A nanobody against putative gem-associated protein 7

The surface that the nanobody covers on putative gem-associated protein 7 from Aspidochirotida is formed mainly by β-strands and neighbouring loops, with acidic, basic and hydrophobic side chains lying close together. The structures here are generated by a model, and every effect on binding is predicted from them rather than measured.

The target, which may be one domain of the full protein, has the sequence: MNPNVNNTDQEDRAFLRRRFLQCLVAQRNEAAVFRMHNGLVVNAKFGTMDIDFLRIHVSALETPMGIVPEAIIRTRDIISFAFPSTP

The starting nanobody has the sequence: QVQLQESGGGLVQAGGSLRLSCAASGSTEGIEDMGWYRQAPGKEREFVATISRGGSTYYADSVKGRFTISRDNAKNTVYLQMNSLKPEDTAVYYCAVEKALSRGSPLYALYWGQGTQVTVSS

A model of the two together, with the target as the first chain:
């Protein structure tokens, strides 16, 4: 998710960072797919990212042992994540 | 399952201090980060502080310099020393614990305590 608000790449990195955080707020409670460094692909509802960018709080995390109601995915452990329902 | 028992909340005058404690029990193998969040009436729960198993700490900007998080790994207990308290610190404080779903797993279940009230009067 990387909305194109301004096409001025270098000078707008601070602006793009704020824009990214704003986009994440808009994704609260949306389904998300996380691709992990260990090869797992996991599904959960996005909650929030802590302001230090270290943790993603999720809910309804799907695991082979069932649904974990509340969970943490650490940003250092993911390759990428996406919101399949977002254009 | 992990059970969390918080203590140390209460009423204190502005400028005062409180020390919160949270002991984890039950299936505590795999606990990594422990931390504190708070929720004031009418507001969303917000991050306060966290400490890793190795002792690395992180704080919300609103509490840096006034609050100190620490832990005792042998007791599976996390502490929050709150100094120079302000009325704006009034909230229910929740202990939070992150437990790996399995050994080596990058996925963590998040456990919450029931919360302890901190009220700072002016």
């Amino acid at each position: 998710m990387n909305p194109n608000v301004n096409n001025t790449d270098q000078e707008d990195r601070a602006f793009l960072r704020r824009r990214f955080l704003q986009c994440l707020v808009a994704q609260r409670n949306e389904a998300a797919v996380f691709r992990m460094h260990n090869g797992l692909v996991v599904n959960a509802k996005f909650g929030t990212m802590d302001i230090d960018f270290l943790r993603i709080h999720v809910s309804a995390l799907e695991t082979p042992m069932g649904i974990v109601p509340e969970a943490i995915i650490r940003t250092r452990d993911i390759i990428s994540f996406a919101f399949p329902s977002t254009p | 399952q992990v059970q969390l028992q918080e203590s140390g909340g209460g009423l204190v005058q502005a400028g005062g201090s409180l020390r919160l404690s949270c002991a984890a029990s039950g299936s505590t193998e795999g606990i990594e980060d422990m931390g504190w969040y708070r929720q004031a009436p009418g507001k969303e729960r917000e991050f306060v502080a966290t400490i890793s198993r190795g002792g690395s700490t992180y704080y919300a900007d609103s509490v840096k310099g006034r609050f100190t998080i620490s832990r005792d790994n042998a007791k599976n207990t996390v502490y929050l020393q709150m100094n120079s308290l302000k009325p704006e610190d009034t909230a229910v404080y929740y202990c939070a614990v992150e437990k790996a779903l399995s050994r080596g797993s990058p996925l963590y279940a998040l456990y919450w305590g029931q919360g302890t009230q901190v009220t700072v009067s002016s």

Residues are numbered sequentially along each chain, without an antibody numbering scheme. At the start, the binder's CDR3 loop runs along a target strand, with Y108 and L110 forming backbone hydrogen bonds to the target's I72 and E70. The binder's D33 and E98 form salt bridges with the target's R55 and R74, while its framework residues Y37, E44 and W112 add polar contacts. Each trial makes one swap in the current lead, initially the starting design, and is compared with that lead.

If the binder takes on L110E, its engagement with the target will likely be preserved. The CDR3 leucine lies against the target's E70, A71 and I72, and glutamate keeps these contacts and the backbone bond to E70. It gains a hydrogen bond to the target's H57 but brings its negative charge close to E70, effects that may offset each other. The starting design remains the lead.

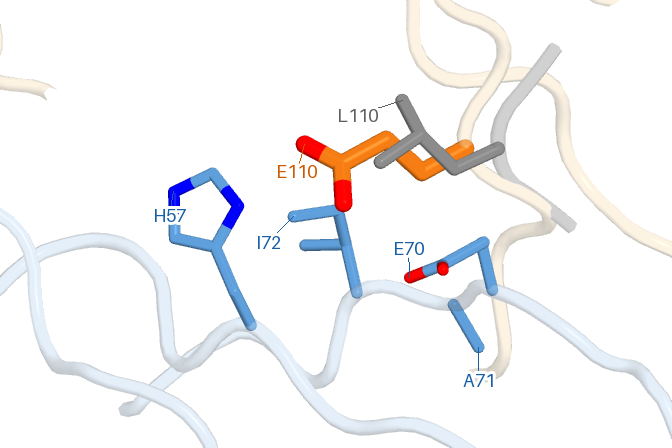
L110E near the target's H57, E70, A71 and I72, with the old side chain gray, the new one orange and target residues blue. Dashes in these pictures mark polar contacts in a single prediction; the description keeps to bonds found in a majority of the models.

Carrying P106K, the binder is predicted to bind far better than the current lead. This CDR3 proline rests against the target's M36 and D77, and lysine retains only the D77 contact, without a modelled salt bridge. Nearby, the binder's G104 and S105 gain backbone hydrogen bonds to the target's N38. Proline restricts the backbone, so its removal may let the loop settle more comfortably. This variant becomes the lead.

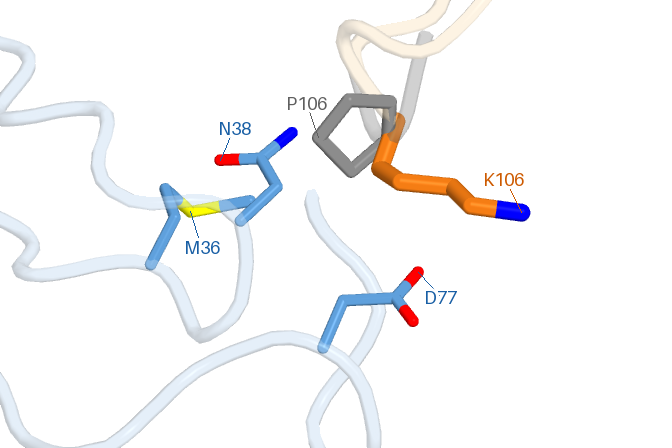
P106K with the target's M36, N38 and D77.

The predicted effect of Y108E is a large reduction in engagement. Tyrosine in this CDR3 position lies along the target's R74. Glutamate forms a salt bridge with that arginine and keeps the backbone bond to I72, but the loop's hydrogen bonds to the target's N38 disappear. A broad aromatic ring seems to support this arrangement better than a complementary charge does, and the tyrosine stays.

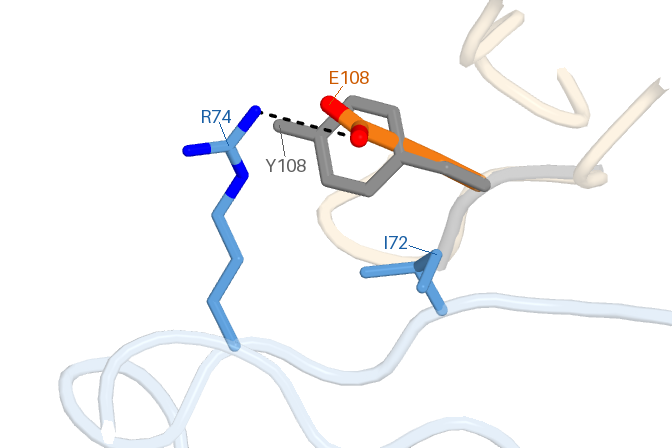
Y108E with the target's I72 and R74.

Once L110R is introduced, the modelled interaction persists essentially unaltered. Arginine keeps leucine's backbone bond to the target's E70 and its contacts with E70, A71 and I72, although its charge now approaches the target's R55. Since either charge is tolerated here, the main chain probably matters more than the tip of the side chain. The lead keeps its leucine.

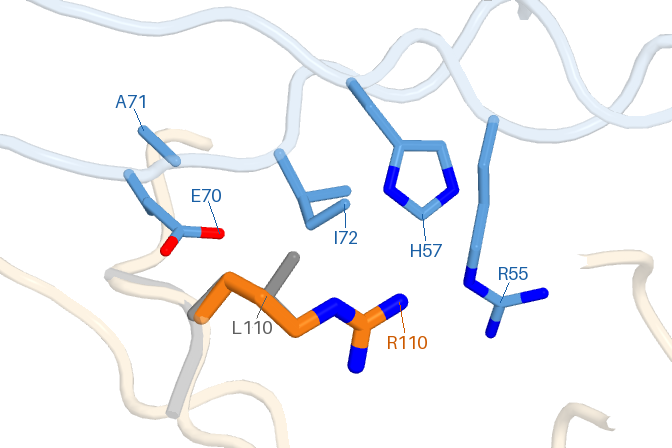
L110R with the target's R55, H57, E70, A71 and I72.

Carrying K106E, the binder forms an interaction expected to be weaker than that of the current lead. Like lysine, glutamate touches the target's D77, but it sets one negative charge beside another. It also contacts the target's N38, whose hydrogen bonds to the binder's G104 and S105 are lost. Repulsion from D77 plausibly unsettles the loop, and lysine is retained.

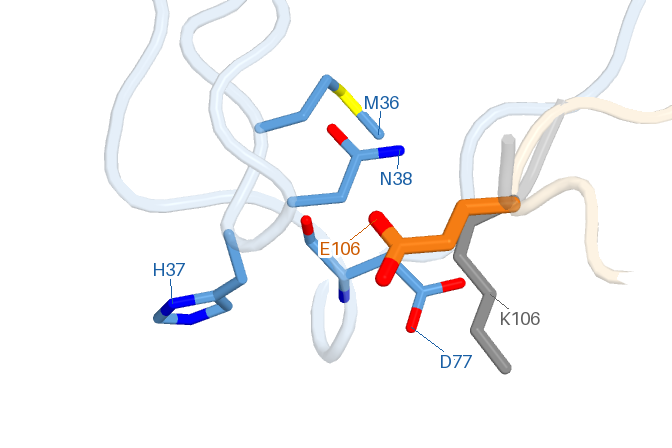
K106E with the target's M36, H37, N38 and D77.

Under the L110P variant, interaction with the target is predicted to be strongly disfavoured. Proline still touches the target's E70, A71 and I72, but it has no amide hydrogen, and the backbone bond to E70 is lost. The loop's bonds to N38 also go, as does the contact between the binder's L107 and the target's V42. Both charged replacements preserve the backbone pairing, so its loss is the likely cause. The swap is discarded.

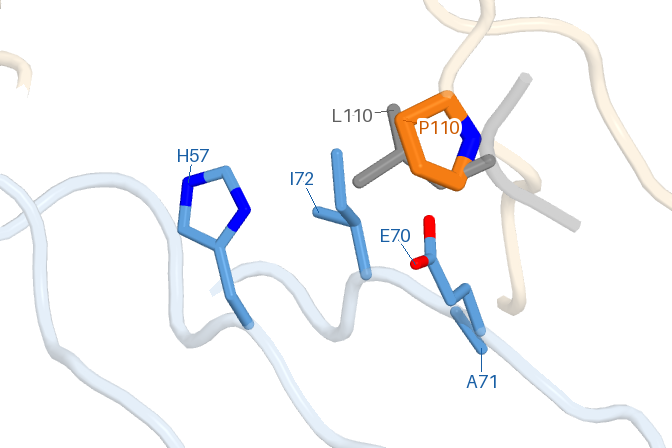
L110P with the target's H57, E70, A71 and I72.

If the binder takes on D33I, its engagement will likely be severely impaired. The CDR1 aspartate forms salt bridges with the target's R55 and R74, whereas isoleucine only grazes R74. A branched hydrocarbon offers these arginines neither charge compensation nor hydrogen bonds, which probably explains the decline. The lead keeps D33.

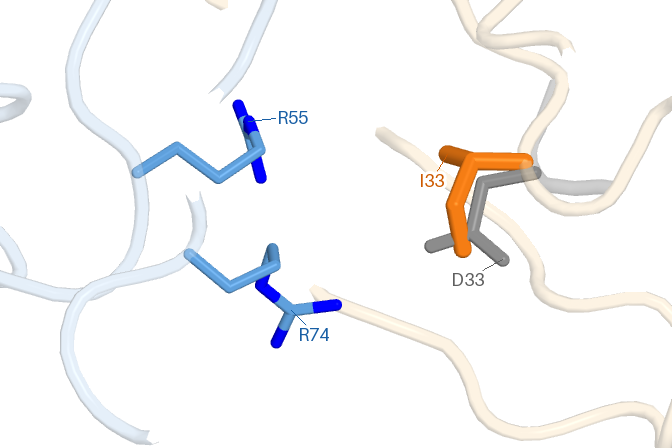
D33I with the target's R55 and R74.

Carrying A109E, the binder is impaired in predicted binding relative to the current lead. The CDR3 alanine makes only light contact with the target's V68, E70 and A71. Glutamate presses against V68, and the bond from the binder's G104 to the target's N38 is lost. A longer, charged side chain may fit poorly beside this valine, so close to the paired backbones. Alanine stays.

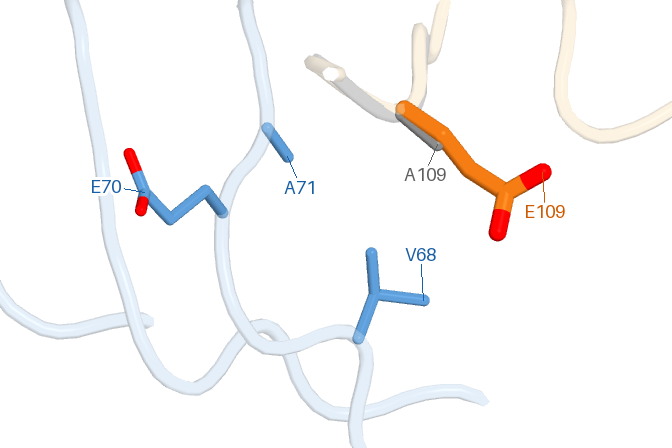
A109E with the target's V68, E70 and A71.

The computed effect of L101K is a steep fall in engagement. Both side chains at this CDR3 position contact the target's V68, so the contacts alone do not explain the result. One possibility is that lysine's charge is costly to accommodate against a hydrophobic surface that suits leucine. The lead is unchanged.

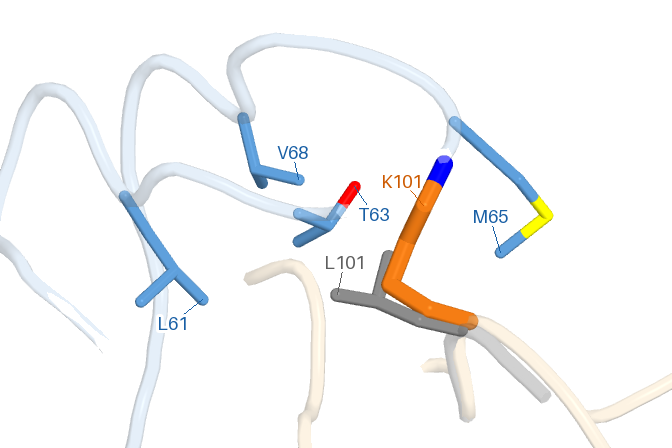
L101K with the target's L61, T63, M65 and V68.

Once Y59L is introduced, the predicted interaction remains much as it is. Neither tyrosine nor leucine at this CDR2 position makes lasting contact with the target, consistent with a side chain that lies outside the interface. The swap is not carried forward.

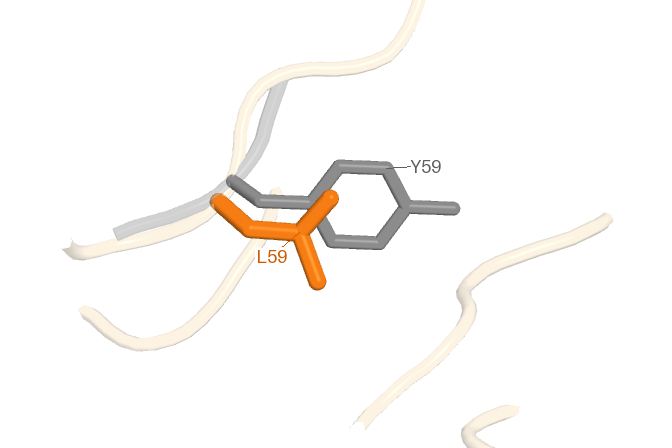
Y59L, with no target residue near enough to be drawn.

Carrying E98K, the binder forms an interaction predicted to be far weaker than that of the current lead. The CDR3 glutamate bridges to the target's R55 and R74 and touches I72. With lysine, the model cannot place the binder reliably, so no new contacts can be described. A positive charge facing these arginines is a plausible cause, and the swap is dropped.

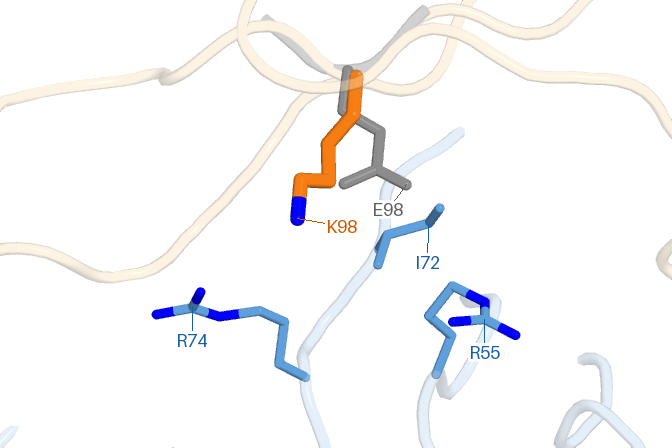
E98K with the target's R55, I72 and R74.

Under the A109F variant, the modelled interaction is heavily disfavoured. Where alanine sits lightly, phenylalanine bears against the target's V68, and the binder's L101 loses its own contact with that valine. The ring appears to crowd out an existing contact, suggesting that size is a difficulty here even without charge. The lead keeps A109.

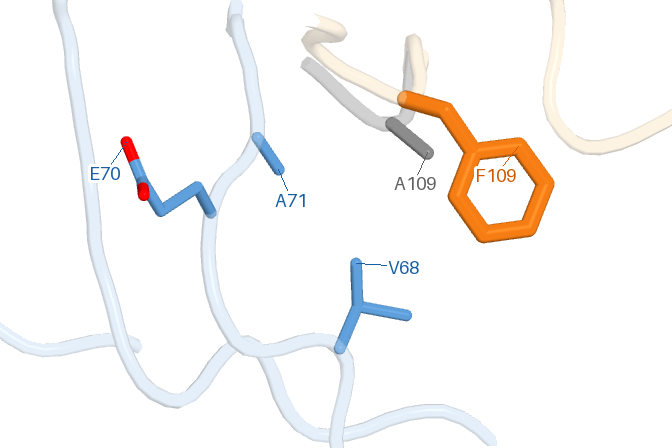
A109F with the target's V68, E70 and A71.

If the binder takes on E98N, its engagement will likely be enhanced. Asparagine keeps the contact with the target's I72 but gives up glutamate's salt bridges to R55 and R74. The binder's D33 also loses its bridge to R74, the loop's bonds to N38 disappear, and K106 comes near the like charge of R74. In exchange, the binder's T50 hydrogen-bonds to R55 and its F47 touches the target's I51. These changes do not readily explain the gain, though a neutral residue may be easier to bury beside I72. The new lead carries P106K+E98N.

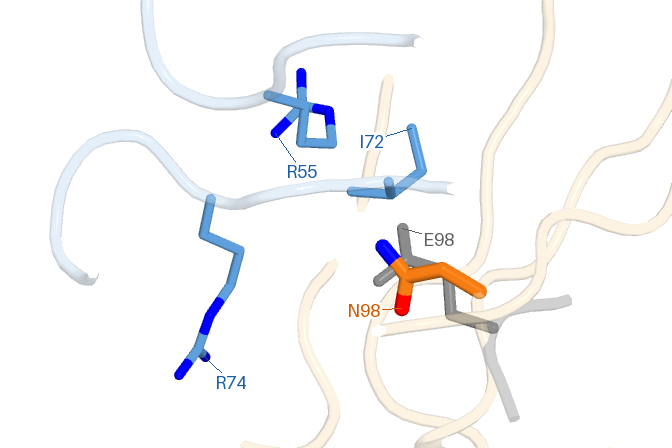
E98N with the target's R55, I72 and R74.

Carrying K106P, which restores the original proline, the binder is expected to bind less well than the current lead. Proline keeps the contact with the target's D77, regains M36 and removes the charge near R74. However, the binder's F47 loses contact with the target's D52, and its T50 loses the hydrogen bond to R55. The lead already lacks the N38 bonds, so they cannot be the whole of lysine's advantage, and proline's rigidity remains a possible cause. Lysine stays.

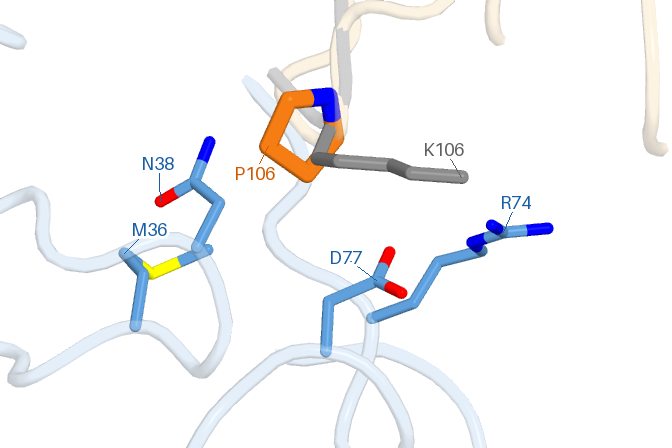
K106P with the target's M36, N38, R74 and D77.

The predicted effect of N98F is improved engagement. Whereas asparagine touches the target's I72, phenylalanine reaches both I72 and R55. The binder's F47 also comes against R55 and leaves I51, while T50 largely withdraws from the arginine. An aromatic face can lie against both a hydrocarbon side chain and a flat guanidinium group, which may suit this mixed site. The lead now carries P106K+E98F relative to the start.

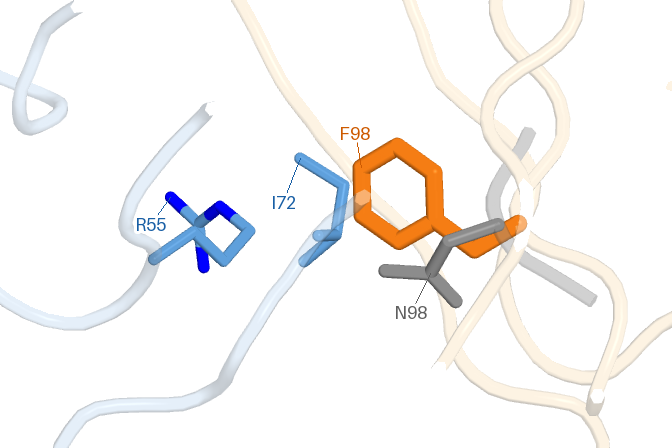
N98F with the target's R55 and I72.

Once F98L is introduced, the computed interaction weakens. Leucine maintains the contact with the target's I72 but loses the one with R55, and other contacts are unchanged. Hydrophobicity alone therefore seems insufficient to match phenylalanine, whose reach or aromatic face probably supplies the difference. F98 is retained.

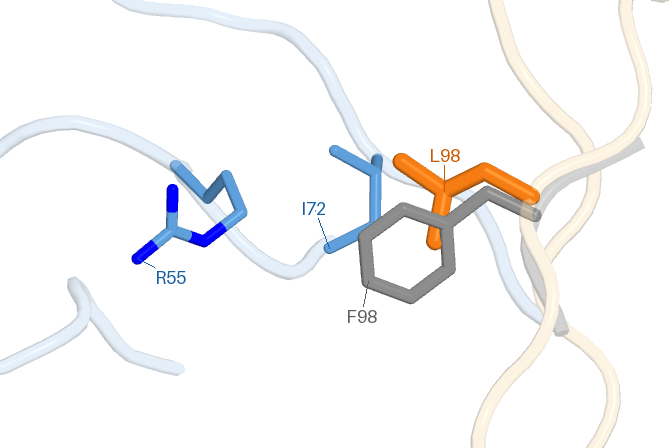
F98L with the target's R55 and I72.

Carrying T50Y, the binder forms an interaction expected to be much weaker than that of the current lead. The CDR2 threonine now only brushes the target's R55, and with tyrosine the model finds no dependable arrangement of the complex. There may be no room for another ring where the binder's F47 and F98 already meet the arginine. Threonine stays.

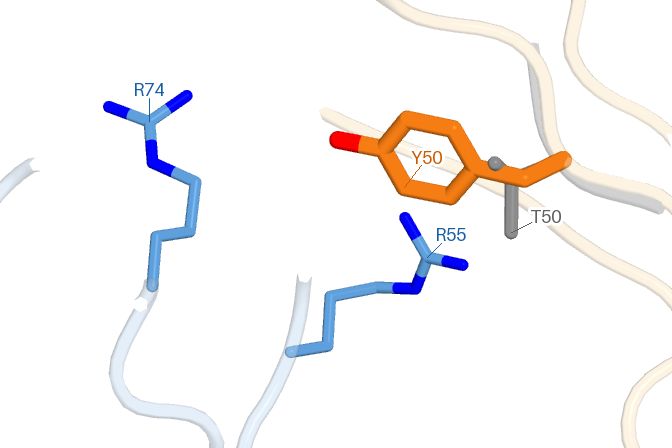
T50Y, with the variant laid onto the earlier design's pose beside the target's R55 and R74.

Under the A109R variant, binding is predicted to be sharply disfavoured. Arginine replaces alanine's light contacts with a firmer one to the target's V68, and the nearby acidic E70 provides no salt bridge. Acidic, aromatic and basic replacements all fare worse than alanine, pointing to limited space as the shared cause. The lead is unchanged.

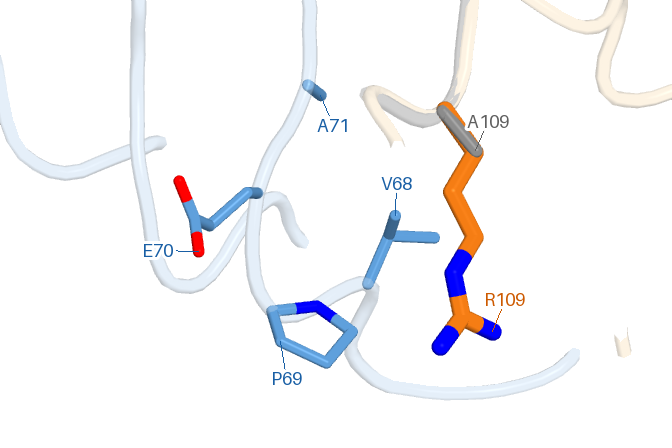
A109R with the target's V68, P69, E70 and A71.

If the binder takes on K106V, its engagement will likely be preserved. Valine keeps the contact with the target's D77 and removes the positive charge near R74. Lysine's charge thus appears dispensable, at least in this lead, and the position may chiefly need to avoid proline's constraint and an acidic group. The lead retains lysine.

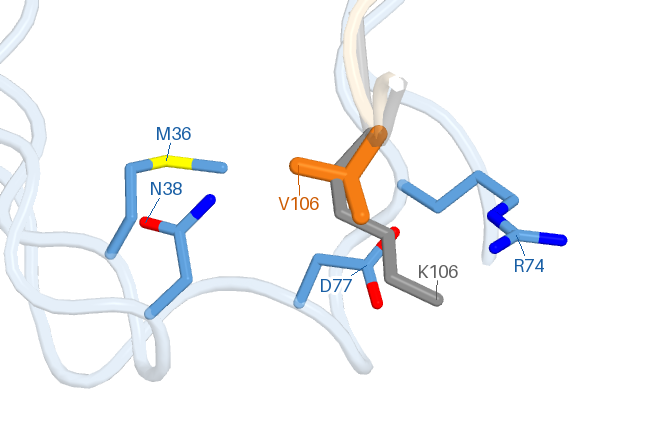
K106V with the target's M36, N38, R74 and D77.

The best design overall carries E98F+P106K. It is predicted to bind far better than the starting nanobody, and its interface is modelled with confidence.

Its sequence is: QVQLQESGGGLVQAGGSLRLSCAASGSTEGIEDMGWYRQAPGKEREFVATISRGGSTYYADSVKGRFTISRDNAKNTVYLQMNSLKPEDTAVYYCAVFKALSRGSKLYALYWGQGTQVTVSS

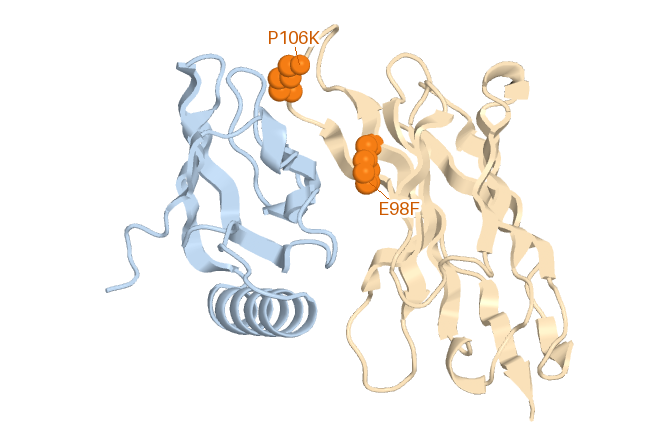
The final complex, with the target pale blue, the binder pale orange and the side chains that differ from the start as orange spheres.

For this target, the predictions favour a CDR3 whose backbone pairs with the strand from E70 to I72 through binder positions 108 and 110. Position 110 accepts leucine, glutamate or arginine, but proline is best avoided. Around this pairing, the preferred side chains are tyrosine at 108 against the target's R74, a small alanine at 109 and hydrophobic leucine at 101, the last two beside the target's V68. At 106, next to the target's D77, lysine and valine fare alike, while proline and glutamate are disfavoured.

Near the target's R55 and I72, the predictions favour phenylalanine at binder position 98 and argue against lysine there or a bulky tyrosine at 50. Aspartate is preferred to isoleucine at 33, although that comparison is made only with E98 present. The binder's L107, against the target's M36, V42, L61 and I73, also contributes to the modelled interface, as do Y37, E44, F47, Y58 and W112, but none of these is varied. Overall, the predictions favour intact backbone pairing and well-fitted aromatic rings beside the target's arginines over simply adding salt bridges.